# Side chain by side chain: a minibinder for the IS2 transposase TnpB

The target was TnpB, the transposase of the bacterial insertion sequence IS2, and the sequence used may cover just one domain. The site was a patch of helix, strand and loop, and the binder was a three-helix protein of 76 residues.

Target sequence: MLATSEWVGEGHRKAWARLRAEGVRTSKPRVLRLLREANLLTPTRTGAPHGPRAHDGKITTERPDEMWGTDGTTTMTGEGQATIFVVVDHCPSECLGLHATARGNRFEALEPVRQAVTEVFGGVDEKIAAGVLLRHDHGSVYTSEDFQREIRFLGLESSSAFVRAPEGNGCAERFIRTLKEQLLWLRFFPAVAELNAALADFRGRYNHRWRLERHDYRAPAEVRAAFMALETAA

Starting binder: SKEEAKKEVMAKMILAYQLAYEISQLKKEGKDPERIKELQEELRKVLSEIIEILKKDPDAAKEVENIKKFAKFFLQ

Backbone model:
């Protein structure tokens, strides 16, 4: 397990949480010792403790499906430039949509939104996602009439307020950083199709196995499940 | 070791992606063909270095093929 981590630069804190999630009970100092003995600690994994992370300039929410963030990033394939559009839930930091395209237009930006609505609500229909805020930047894709009309049809409310505010779309930006470090910068993709297949696999691995310090090293899907359990008990 | 080679390859891949991005932007803008040629030569060198590292690992043959397709597109 420790010698075959699926994540580049996984530190002793993430390894500890993963061991506990898999039912292995051991102490944090023992995990550190094992990692040192296996030579698994590297400069990219031993970064200084981050300062307080509760409000590191990004907006988070108290519950799943209160606010989703959407954004895009550029990458290169053996067929040329591609754009990856993402949708992330601000509470569990869960990736709800992930889509690569050679044409980063407003219609392709809607694909991860449709993925998210389908995953959370079971389908695409008028007002099916009523009550969810969709945070995005002021990019032309997101301010286009076609994009705005479709999210309004789905019941999503556009949340691009605070144009100059530093807290912006931080959850989507953080997810994109993880995507770059844990997938995009580790491989060359010969085409958009291969990139999309890798993204689908990454989304599953991330949601179920990426441990988040702010969630006591739980994966995003575990955080969502915990909220669902609390709602049932309440 | 495989982990050391993997980290070296990752650093070179980041550089390769940065070079490919800059080439793509200059081509899209129709600017500075001499700069494009300079960036393409740098990219060729970086991709060759990655291939040399990966050739030592028989499990990396697929990745070498992916690099060649990547190179074919951006070095044209």
């Amino acid at each position: 397990m420790l010698a075959t981590s699926e994540w580049v630069g996984e530190g002793h804190r993430k390894a500890w949480a993963r061991l506990r999630a898999e039912g292995v009970r051991t102490s944090k100092p023992r995990v550190l010792r094992l990692l040192r003995e296996a030579n698994l600690l590297t400069p990219t994994r031993t970064g200084a403790p981050h300062g307080p992370r509760a409000h590191d300039g990004k907006i988070t929410t108290e519950r799943p499906d209160e606010m989703w963030g959407t954004d895009g990033t550029t990458t290169m394939t053996g067929e040329g430039q591609a754009t990856i559009f993402v949708v992330v839930d601000h509470c569990p930091s869960e990736c709800l949509g992930l889509h690569a395209t050679a044409r980063g237009n407003r219609f392709e930006a809607l694909e991860p939104v449709r993925q998210a609505v389908t995953e959370v609500f079971g389908g695409v229909d008028e007002k099916i996602a009523a009550g969810v805020l969709l945070r995005h930047d002021h990019g032309s894709v997101y301010t286009s009439e076609d994009f705005q009309r479709e999210i309004r049809f789905l019941g999503l409310e556009s949340s691009s307020a605070f144009v100059r505010a530093p807290e912006g779309n931080g959850c989507a930006e953080r997810f994109i950083r993880t995507l770059k470090e844990q997938l995009l910068w580790l491989r060359f993709f010969p085409a958009v199709a291969e990139l999309n297949a890798a993204l689908a696999d990454f989304r599953g691995r991330y949601n179920h196995r990426w441990r988040l310090e702010r969630h006591d090293y739980r994966a995003p899907a575990e955080v969502r499940a915990a909220f669902m359990a609390l709602e049932t008990a309440a | 070791s495989k982990e050391e080679a993997k980290k070296e390859v990752m650093a070179k891949m980041i550089l390769a992606y940065q070079l490919a991005y800059e080439i793509s932007q200059l081509k899209k803008e129709g600017k500075d063909p001499e700069r494009i040629k300079e960036l393409q030569e740098e990219l060729r060198k970086v991709l060759s270095e990655i291939i040399e590292i990966l050739k030592k690992d028989p499990d990396a043959a697929k990745e070498v093929e992916n690099i060649k397709k990547f190179a074919k597109f951006f070095l044209q």

Every structure and binding effect described here was computed, and none was measured.

In the starting model, the binder's first and third helices made most of the contacts, meeting the target around Met76 to Gln81 and Trp185 to Pro190. Each trial placed one or more mutations in the parent sequence, meaning the best binder so far, and was compared with that parent.

## Trial 1: p.Met10Ile, p.Ser24Trp and p.Ala60Phe

In the binder's first helix, Met10 rested on target Leu186, and Ser24 grazed target Met76 and Gln81. Ala60, in a loop, had no lasting contact. In terms of predicted binding, this trio was a large step backward from the parent sequence. The variant had no reliable pose, and this trial alone could not say which mutation was responsible.

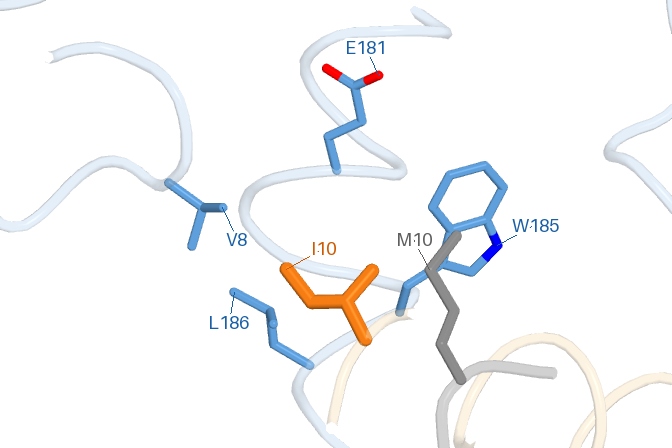
The p.Met10Ile mutation near target Trp185 and Leu186, with the old side chain gray, the new one orange and target residues blue. The close-ups each come from a single predicted structure, whose polar contacts are dashed; some don't hold up in repeat predictions, and the text doesn't count them.

## Trial 2: p.Met10Ile

This time the only change was at Met10, the partner of target Leu186. From what the model said, p.Met10Ile likely diminished binding sharply. Again no dependable pose emerged, so this mutation could have accounted for the first result by itself. Isoleucine is shorter and stiffer than methionine, and may have fitted poorly in the starting arrangement.

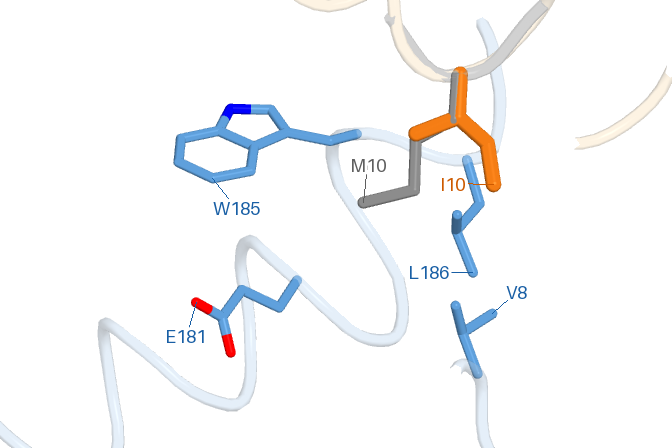
The p.Met10Ile mutation beside target Val8, Glu181, Trp185 and Leu186.

## Trial 3: p.Phe70Val

Phe70, in the binder's third helix, lay against target Met76, Thr77 and Phe188. The predicted interaction of the p.Phe70Val variant lost much of its strength against the parent sequence. Of those partners, valine kept only Phe188. The binder shifted, and its Tyr21 lost contact with target Thr74 while its Gln25 lost a hydrogen bond to target Gln81. The large ring had probably bridged two stretches of the target that valine was too small to span.

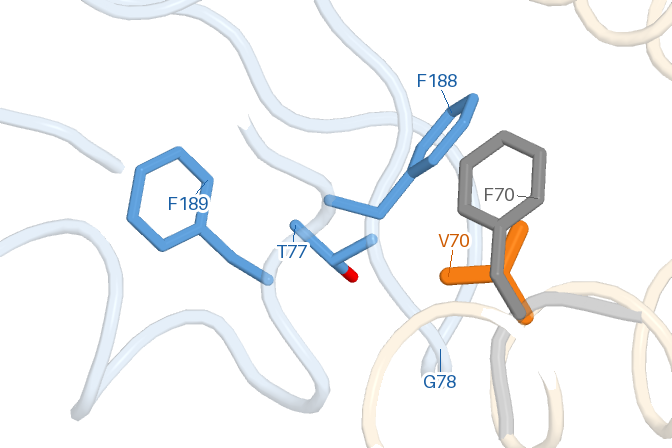
The p.Phe70Val mutation with target Thr77, Gly78, Phe188 and Phe189.

## Trial 4: p.Lys7Ala, p.Ser24Trp and p.Phe73Val

In the first helix, Lys7 touched target Thr42, and Ser24 brushed target Met76 and Gln81. In the third, Phe73 covered the target loop of Gly78, Glu79 and Gly80. For binding, the combination was predicted to be a major setback. The model could not place the variant with confidence. Removing the ring from that loop was a plausible cause, though the mutations were not separated here.

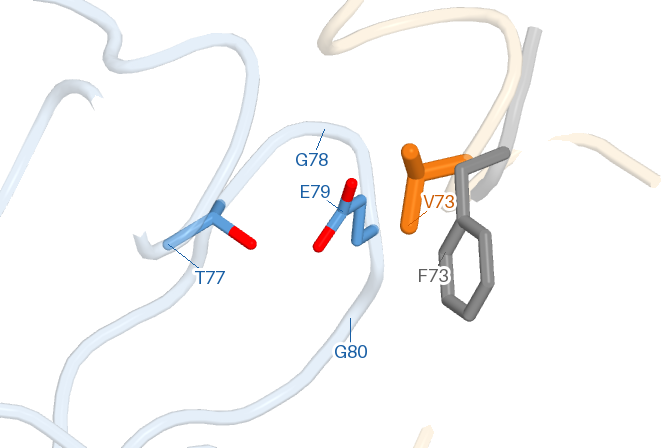
The p.Phe73Val mutation at the target loop from Thr77 to Gly80.

## Trial 5: p.Asn66Asp

Asn66, in the third helix, hydrogen-bonded to the backbone of target Phe188 and leaned on that residue and Pro190. According to the model, p.Asn66Asp likely weakened binding a great deal. No convincing pose remained. Aspartate has nearly the shape of asparagine, but it is charged and cannot donate a side-chain hydrogen bond. A negative charge was probably costly beside backbone carbonyls and nonpolar rings.

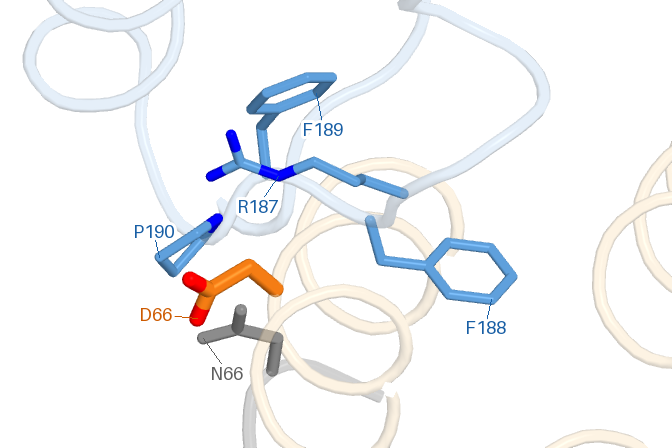
The p.Asn66Asp mutation beside target Arg187, Phe188, Phe189 and Pro190.

## Trial 6: p.Phe74Tyr

Phe74, near the end of the third helix, sat against target Met76 and Gly80. The modelled interaction of the p.Phe74Tyr variant gained strength over the parent sequence. Tyrosine kept the Met76 contact, touched target Thr77 and hydrogen-bonded to its backbone. Adding a polar anchor without giving up the ring was the likely benefit.

The pose also moved. Binder Gln18 met target Leu34, and binder Glu42 formed a salt bridge with target Arg30, although binder Arg35 came near that same positive charge. Binder Asn66 lost its backbone hydrogen bond, so that bond was apparently dispensable in this pose. The variant became the parent sequence.

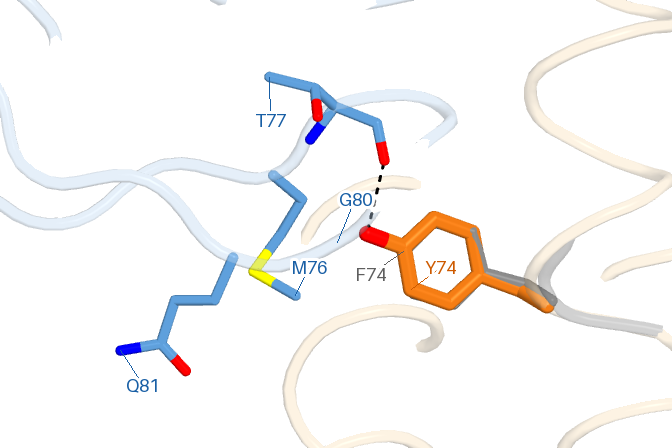
The p.Phe74Tyr mutation with target Met76, Thr77, Gly80 and Gln81.

## Trial 7: p.Lys7Ala, p.Met10Ile and p.Ser24Trp

In the new parent, Lys7 only skimmed target Lys14, Ala15 and Arg18. Met10 still rested on target Leu186, and Ser24 grazed target Met76 and Gln81. In terms of predicted binding, these mutations together were an improvement over the parent sequence.

Ala7 had no lasting contact, Ile10 packed against target Trp16 and Leu186, and Trp24 lay on target Met76 and Gln81. Binder Gln25 lost its hydrogen bond to Gln81, while binder Arg35 left the vicinity of target Arg30. Added nonpolar packing and less crowding of positive charges may both have helped, but no single mutation could be credited. Ile10 had been very damaging alone in trial 2, so its effect evidently depended on the surrounding sequence. All three mutations were carried forward with Tyr74.

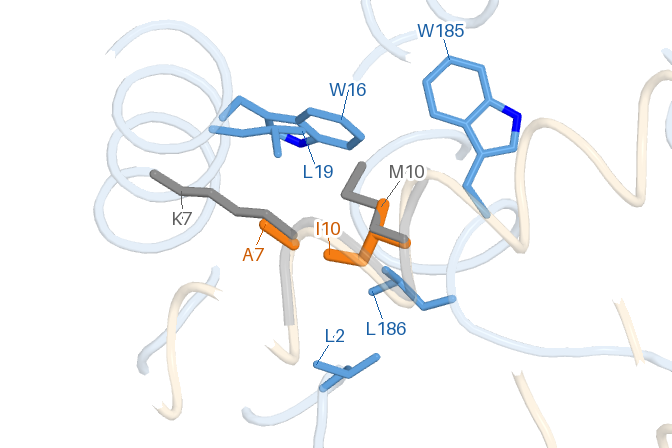
The p.Met10Ile and p.Lys7Ala mutations near target Leu2, Trp16, Leu19, Trp185 and Leu186.

## Trial 8: p.Ile10Val

Binder Ile10 touched target Trp16 and Leu186. From what the model said, p.Ile10Val likely had little effect on binding. Valine, one carbon smaller, made only glancing contact with target Trp185 and Leu186. Close packing here therefore seemed to matter little in this parent, and Ile10 stayed.

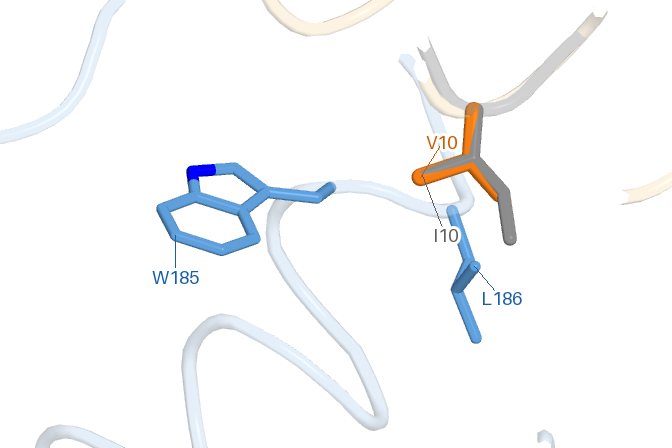
The p.Ile10Val mutation beside target Trp185 and Leu186.

## Trial 9: p.Lys6Phe

Lys6, early in the first helix, just reached target Leu2. The computed interaction of the p.Lys6Phe variant was much weaker than that of the parent sequence. Phenylalanine packed against target Leu2, Val8 and Leu186, and the binder shifted. The added contacts did not explain the loss, though fitting the rigid ring may have pulled the binder out of a better position.

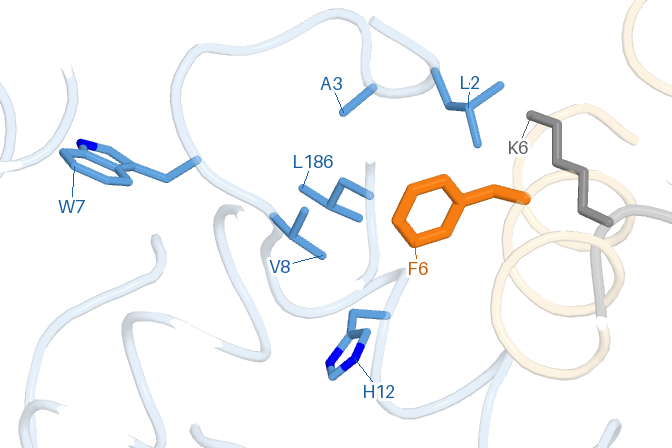
The p.Lys6Phe mutation among target Leu2, Trp7, Val8, His12 and Leu186.

## Trial 10: p.Glu4Asp

Glu4, near the start of the binder, had no regular partner on the target. For predicted binding, p.Glu4Asp was neither a gain nor a loss. Aspartate also stayed clear of the target, and shortening a side chain outside the interface while keeping its charge presumably changed little. The parent kept Glu4.

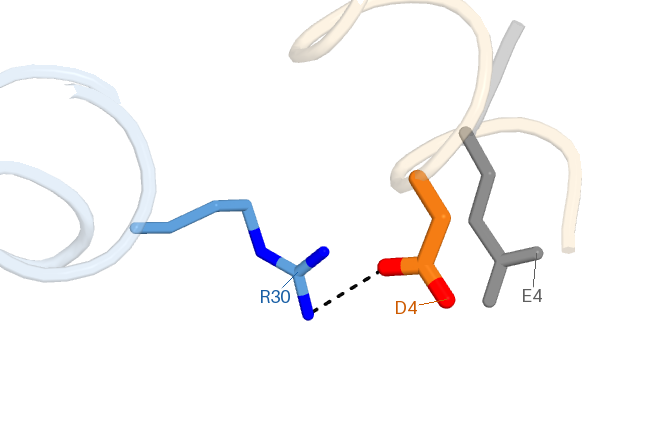
The p.Glu4Asp mutation, shown with target Arg30.

## Trial 11: p.Phe73Gln

Binder Phe73 lay across target Gly78, Glu79 and Gly80. The model indicated that p.Phe73Gln likely diminished binding severely. It found no trustworthy pose, and this time the position had been changed alone. Glycines leave their backbone exposed, offering a flat surface for a ring, which flexible, polar glutamine probably could not cover as well.

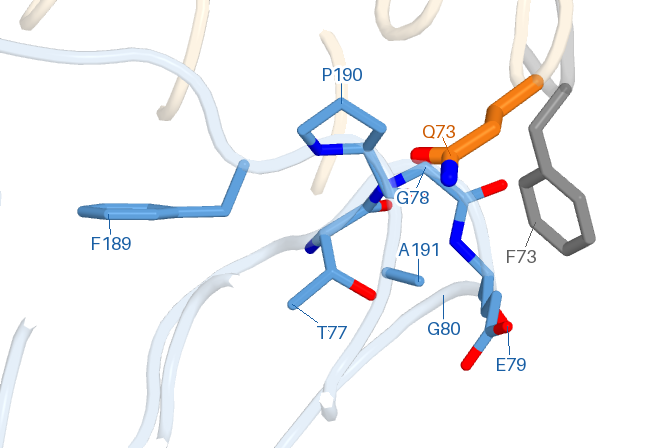
The p.Phe73Gln mutation near target Gly78, Glu79, Gly80 and Pro190.

## Trial 12: p.Trp24Tyr, p.Leu47Tyr and p.Phe73Tyr

Binder Trp24 rested on target Met76 and Gln81, Leu47 in the second helix on target Phe188, and Phe73 on the target's glycine-rich loop. The predicted interaction of the triple-tyrosine variant fell far short of the parent's. It had no well-defined pose. Tyr47 may have crowded Phe188, or a hydroxyl may have been unwelcome at position 73, but the causes could not be untangled.

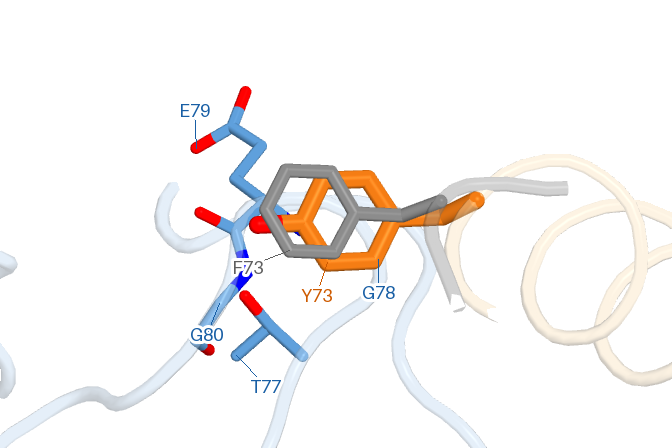
The p.Phe73Tyr mutation at target Thr77, Gly78, Glu79 and Gly80.

## Trial 13: p.Lys6Arg

Binder Lys6 had only a light contact with target Leu2. In terms of modelled binding, p.Lys6Arg was level with the parent sequence. Arginine packed more fully on Leu2, and binder Leu15 picked up target Val31, without a clear benefit. A long, flexible, charged side chain seemed easier to accommodate here than phenylalanine had been. Lys6 was retained.

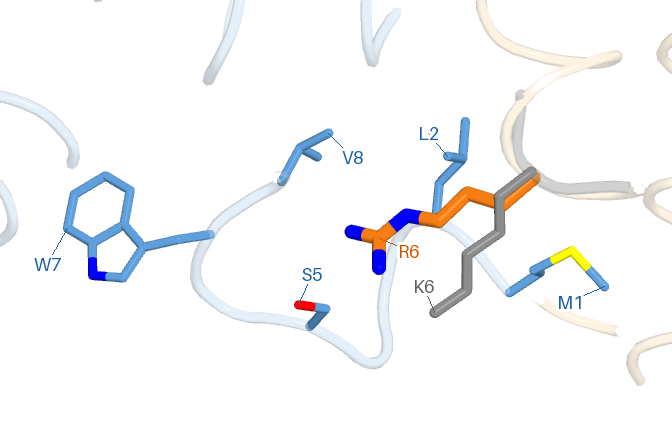
The p.Lys6Arg mutation near target Met1, Leu2, Ser5, Trp7 and Val8.

## Trial 14: p.Ile50Thr

Ile50, in the second helix, was one of several binder residues surrounding target Phe188. From what the model said, p.Ile50Thr likely diminished binding. Threonine made no lasting contact with the target. Being smaller and more polar, it probably left a gap in the hydrophobic pocket around that ring.

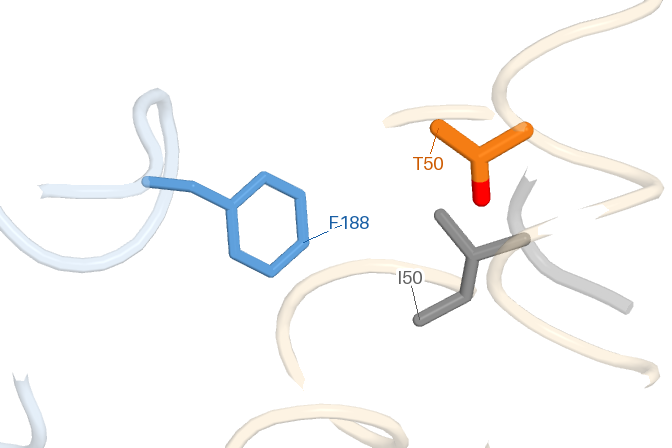
The p.Ile50Thr mutation beside target Phe188.

## Trial 15: p.Ile10Leu, p.Met13Ile and p.Phe70Val

Binder Ile10 touched target Trp16 and Leu186, while Met13 reached target Trp185, Leu186 and Phe188. Phe70 spanned target Met76, Thr77 and Phe188. The variant's interaction was predicted to lose a great deal of strength against the parent sequence.

In a shifted pose, Leu10 met target His12 and Leu186, Ile13 kept only Phe188, and Val70 touched Gly78 and Phe188. Binder Ile14 gained target Leu19. Val70 was a likely contributor given trial 3, though the reduced reach at position 13 may have added to the damage.

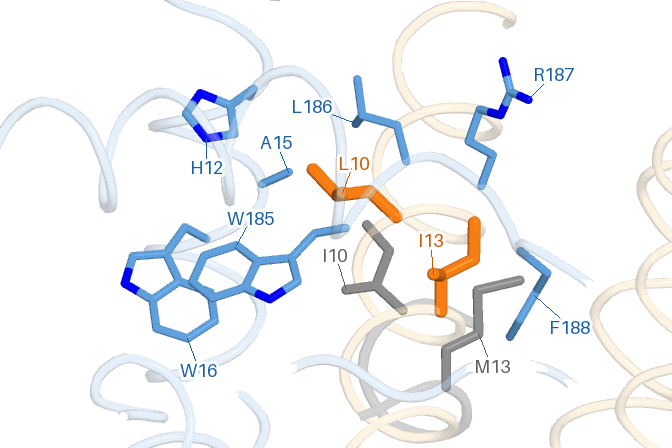
The p.Ile10Leu and p.Met13Ile mutations with target His12, Trp16, Trp185, Leu186 and Phe188.

## Trial 16: p.Lys6Tyr, p.Leu15Tyr and p.Phe70Leu

In the first helix, Lys6 and Leu15 lightly touched target Leu2 and Leu34, respectively. Phe70 again lay on target Met76, Thr77 and Phe188. For predicted binding, the set was a long step backward. The model settled on no reliable pose. Adding a ring at position 6 and removing one at position 70 both echoed earlier losses, but neither was isolated here.

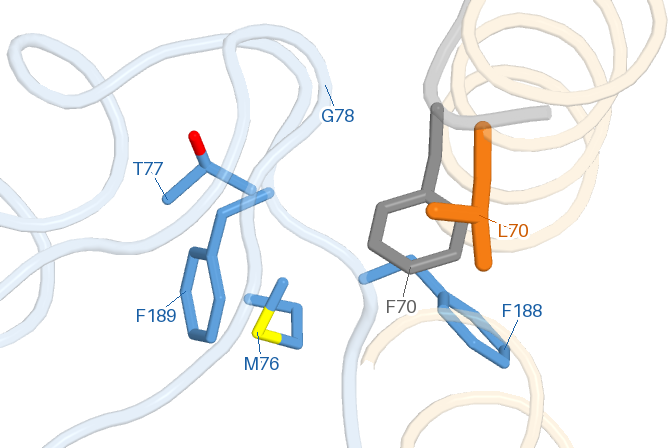
The p.Phe70Leu mutation near target Met76, Thr77, Gly78, Phe188 and Phe189.

## Trial 17: p.Met13Tyr

Met13, midway along the first helix, contacted target Trp185, Leu186 and Phe188. According to the model, p.Met13Tyr likely left binding about the same. Tyrosine kept all three partners and added target Arg187, suggesting that there was room for a ring but little to gain from one. Met13 remained.

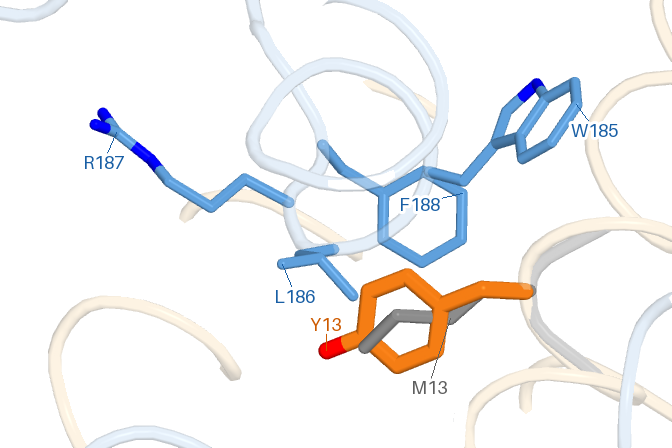
The p.Met13Tyr mutation along target Trp185, Leu186, Arg187 and Phe188.

## Trial 18: p.Leu47Met

Binder Leu47 packed against target Phe188 from the second helix. The modelled interaction of the p.Leu47Met variant kept the strength of the parent sequence. Methionine preserved that contact, although binder Met13 lost touch with target Trp185. A nonpolar side chain of similar size apparently served equally well, and the parent was left unchanged.

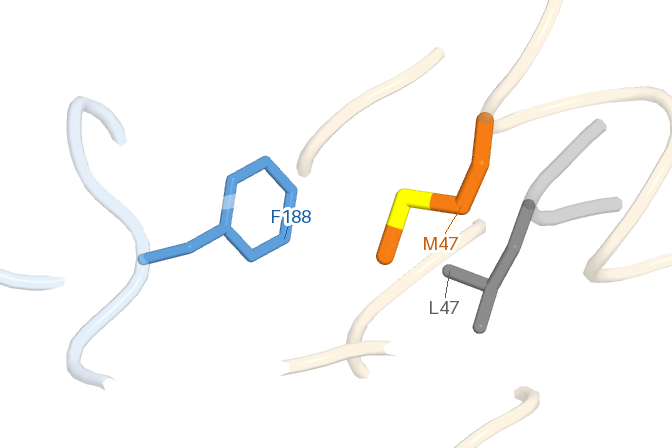
The p.Leu47Met mutation beside target Phe188.

## What this target wants from a binder

The best design came from trial 7 and carried p.Lys7Ala, p.Met10Ile, p.Ser24Trp and p.Phe74Tyr. It was predicted to bind far better than the starting design, with a confidently modelled interface.

Final binder: SKEEAKAEVIAKMILAYQLAYEIWQLKKEGKDPERIKELQEELRKVLSEIIEILKKDPDAAKEVENIKKFAKFYLQ

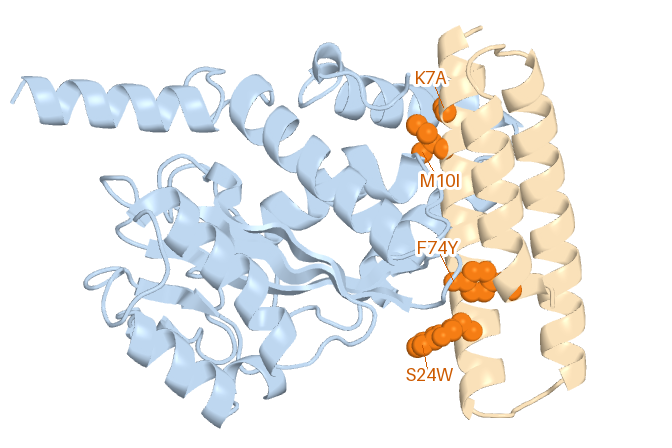
The final complex, with the target pale blue, the binder pale orange and side chains that differ from the start as orange spheres.

The predictions favored a largely nonpolar pocket around target Phe188, built from binder Met13, Ala16, Tyr17, Leu47, Ile50, Ile67 and Phe70. Tyrosine was tolerated at position 13 and methionine at 47, while position 50 preferred isoleucine to threonine. Tyr17 also hydrogen-bonded to the backbone of target Arg187, and binder Asn66 and Lys69 flanked target Pro190.

Around target Met76 and its neighboring loop, the predictions favored aromatic side chains: phenylalanine at binder position 70 to bridge to Phe188, phenylalanine at 73 to cover the glycines, and tyrosine at 74 to bond with the Thr77 backbone. Binder Tyr17, Ala20, Tyr21 and Trp24 completed the packing on Met76. Trp24, Ala7 and Ile10 were supported only as a group alongside Tyr74, and valine did about as well at position 10 in that setting.

The predictions argued against shrinking Phe70, replacing Phe73 with a flexible polar residue, putting a negative charge at position 66, or exchanging the lysine or arginine at position 6 for a bulky ring. They favored preserving the packing around target Phe188 and Met76 over collecting more contacts at the edge of the site.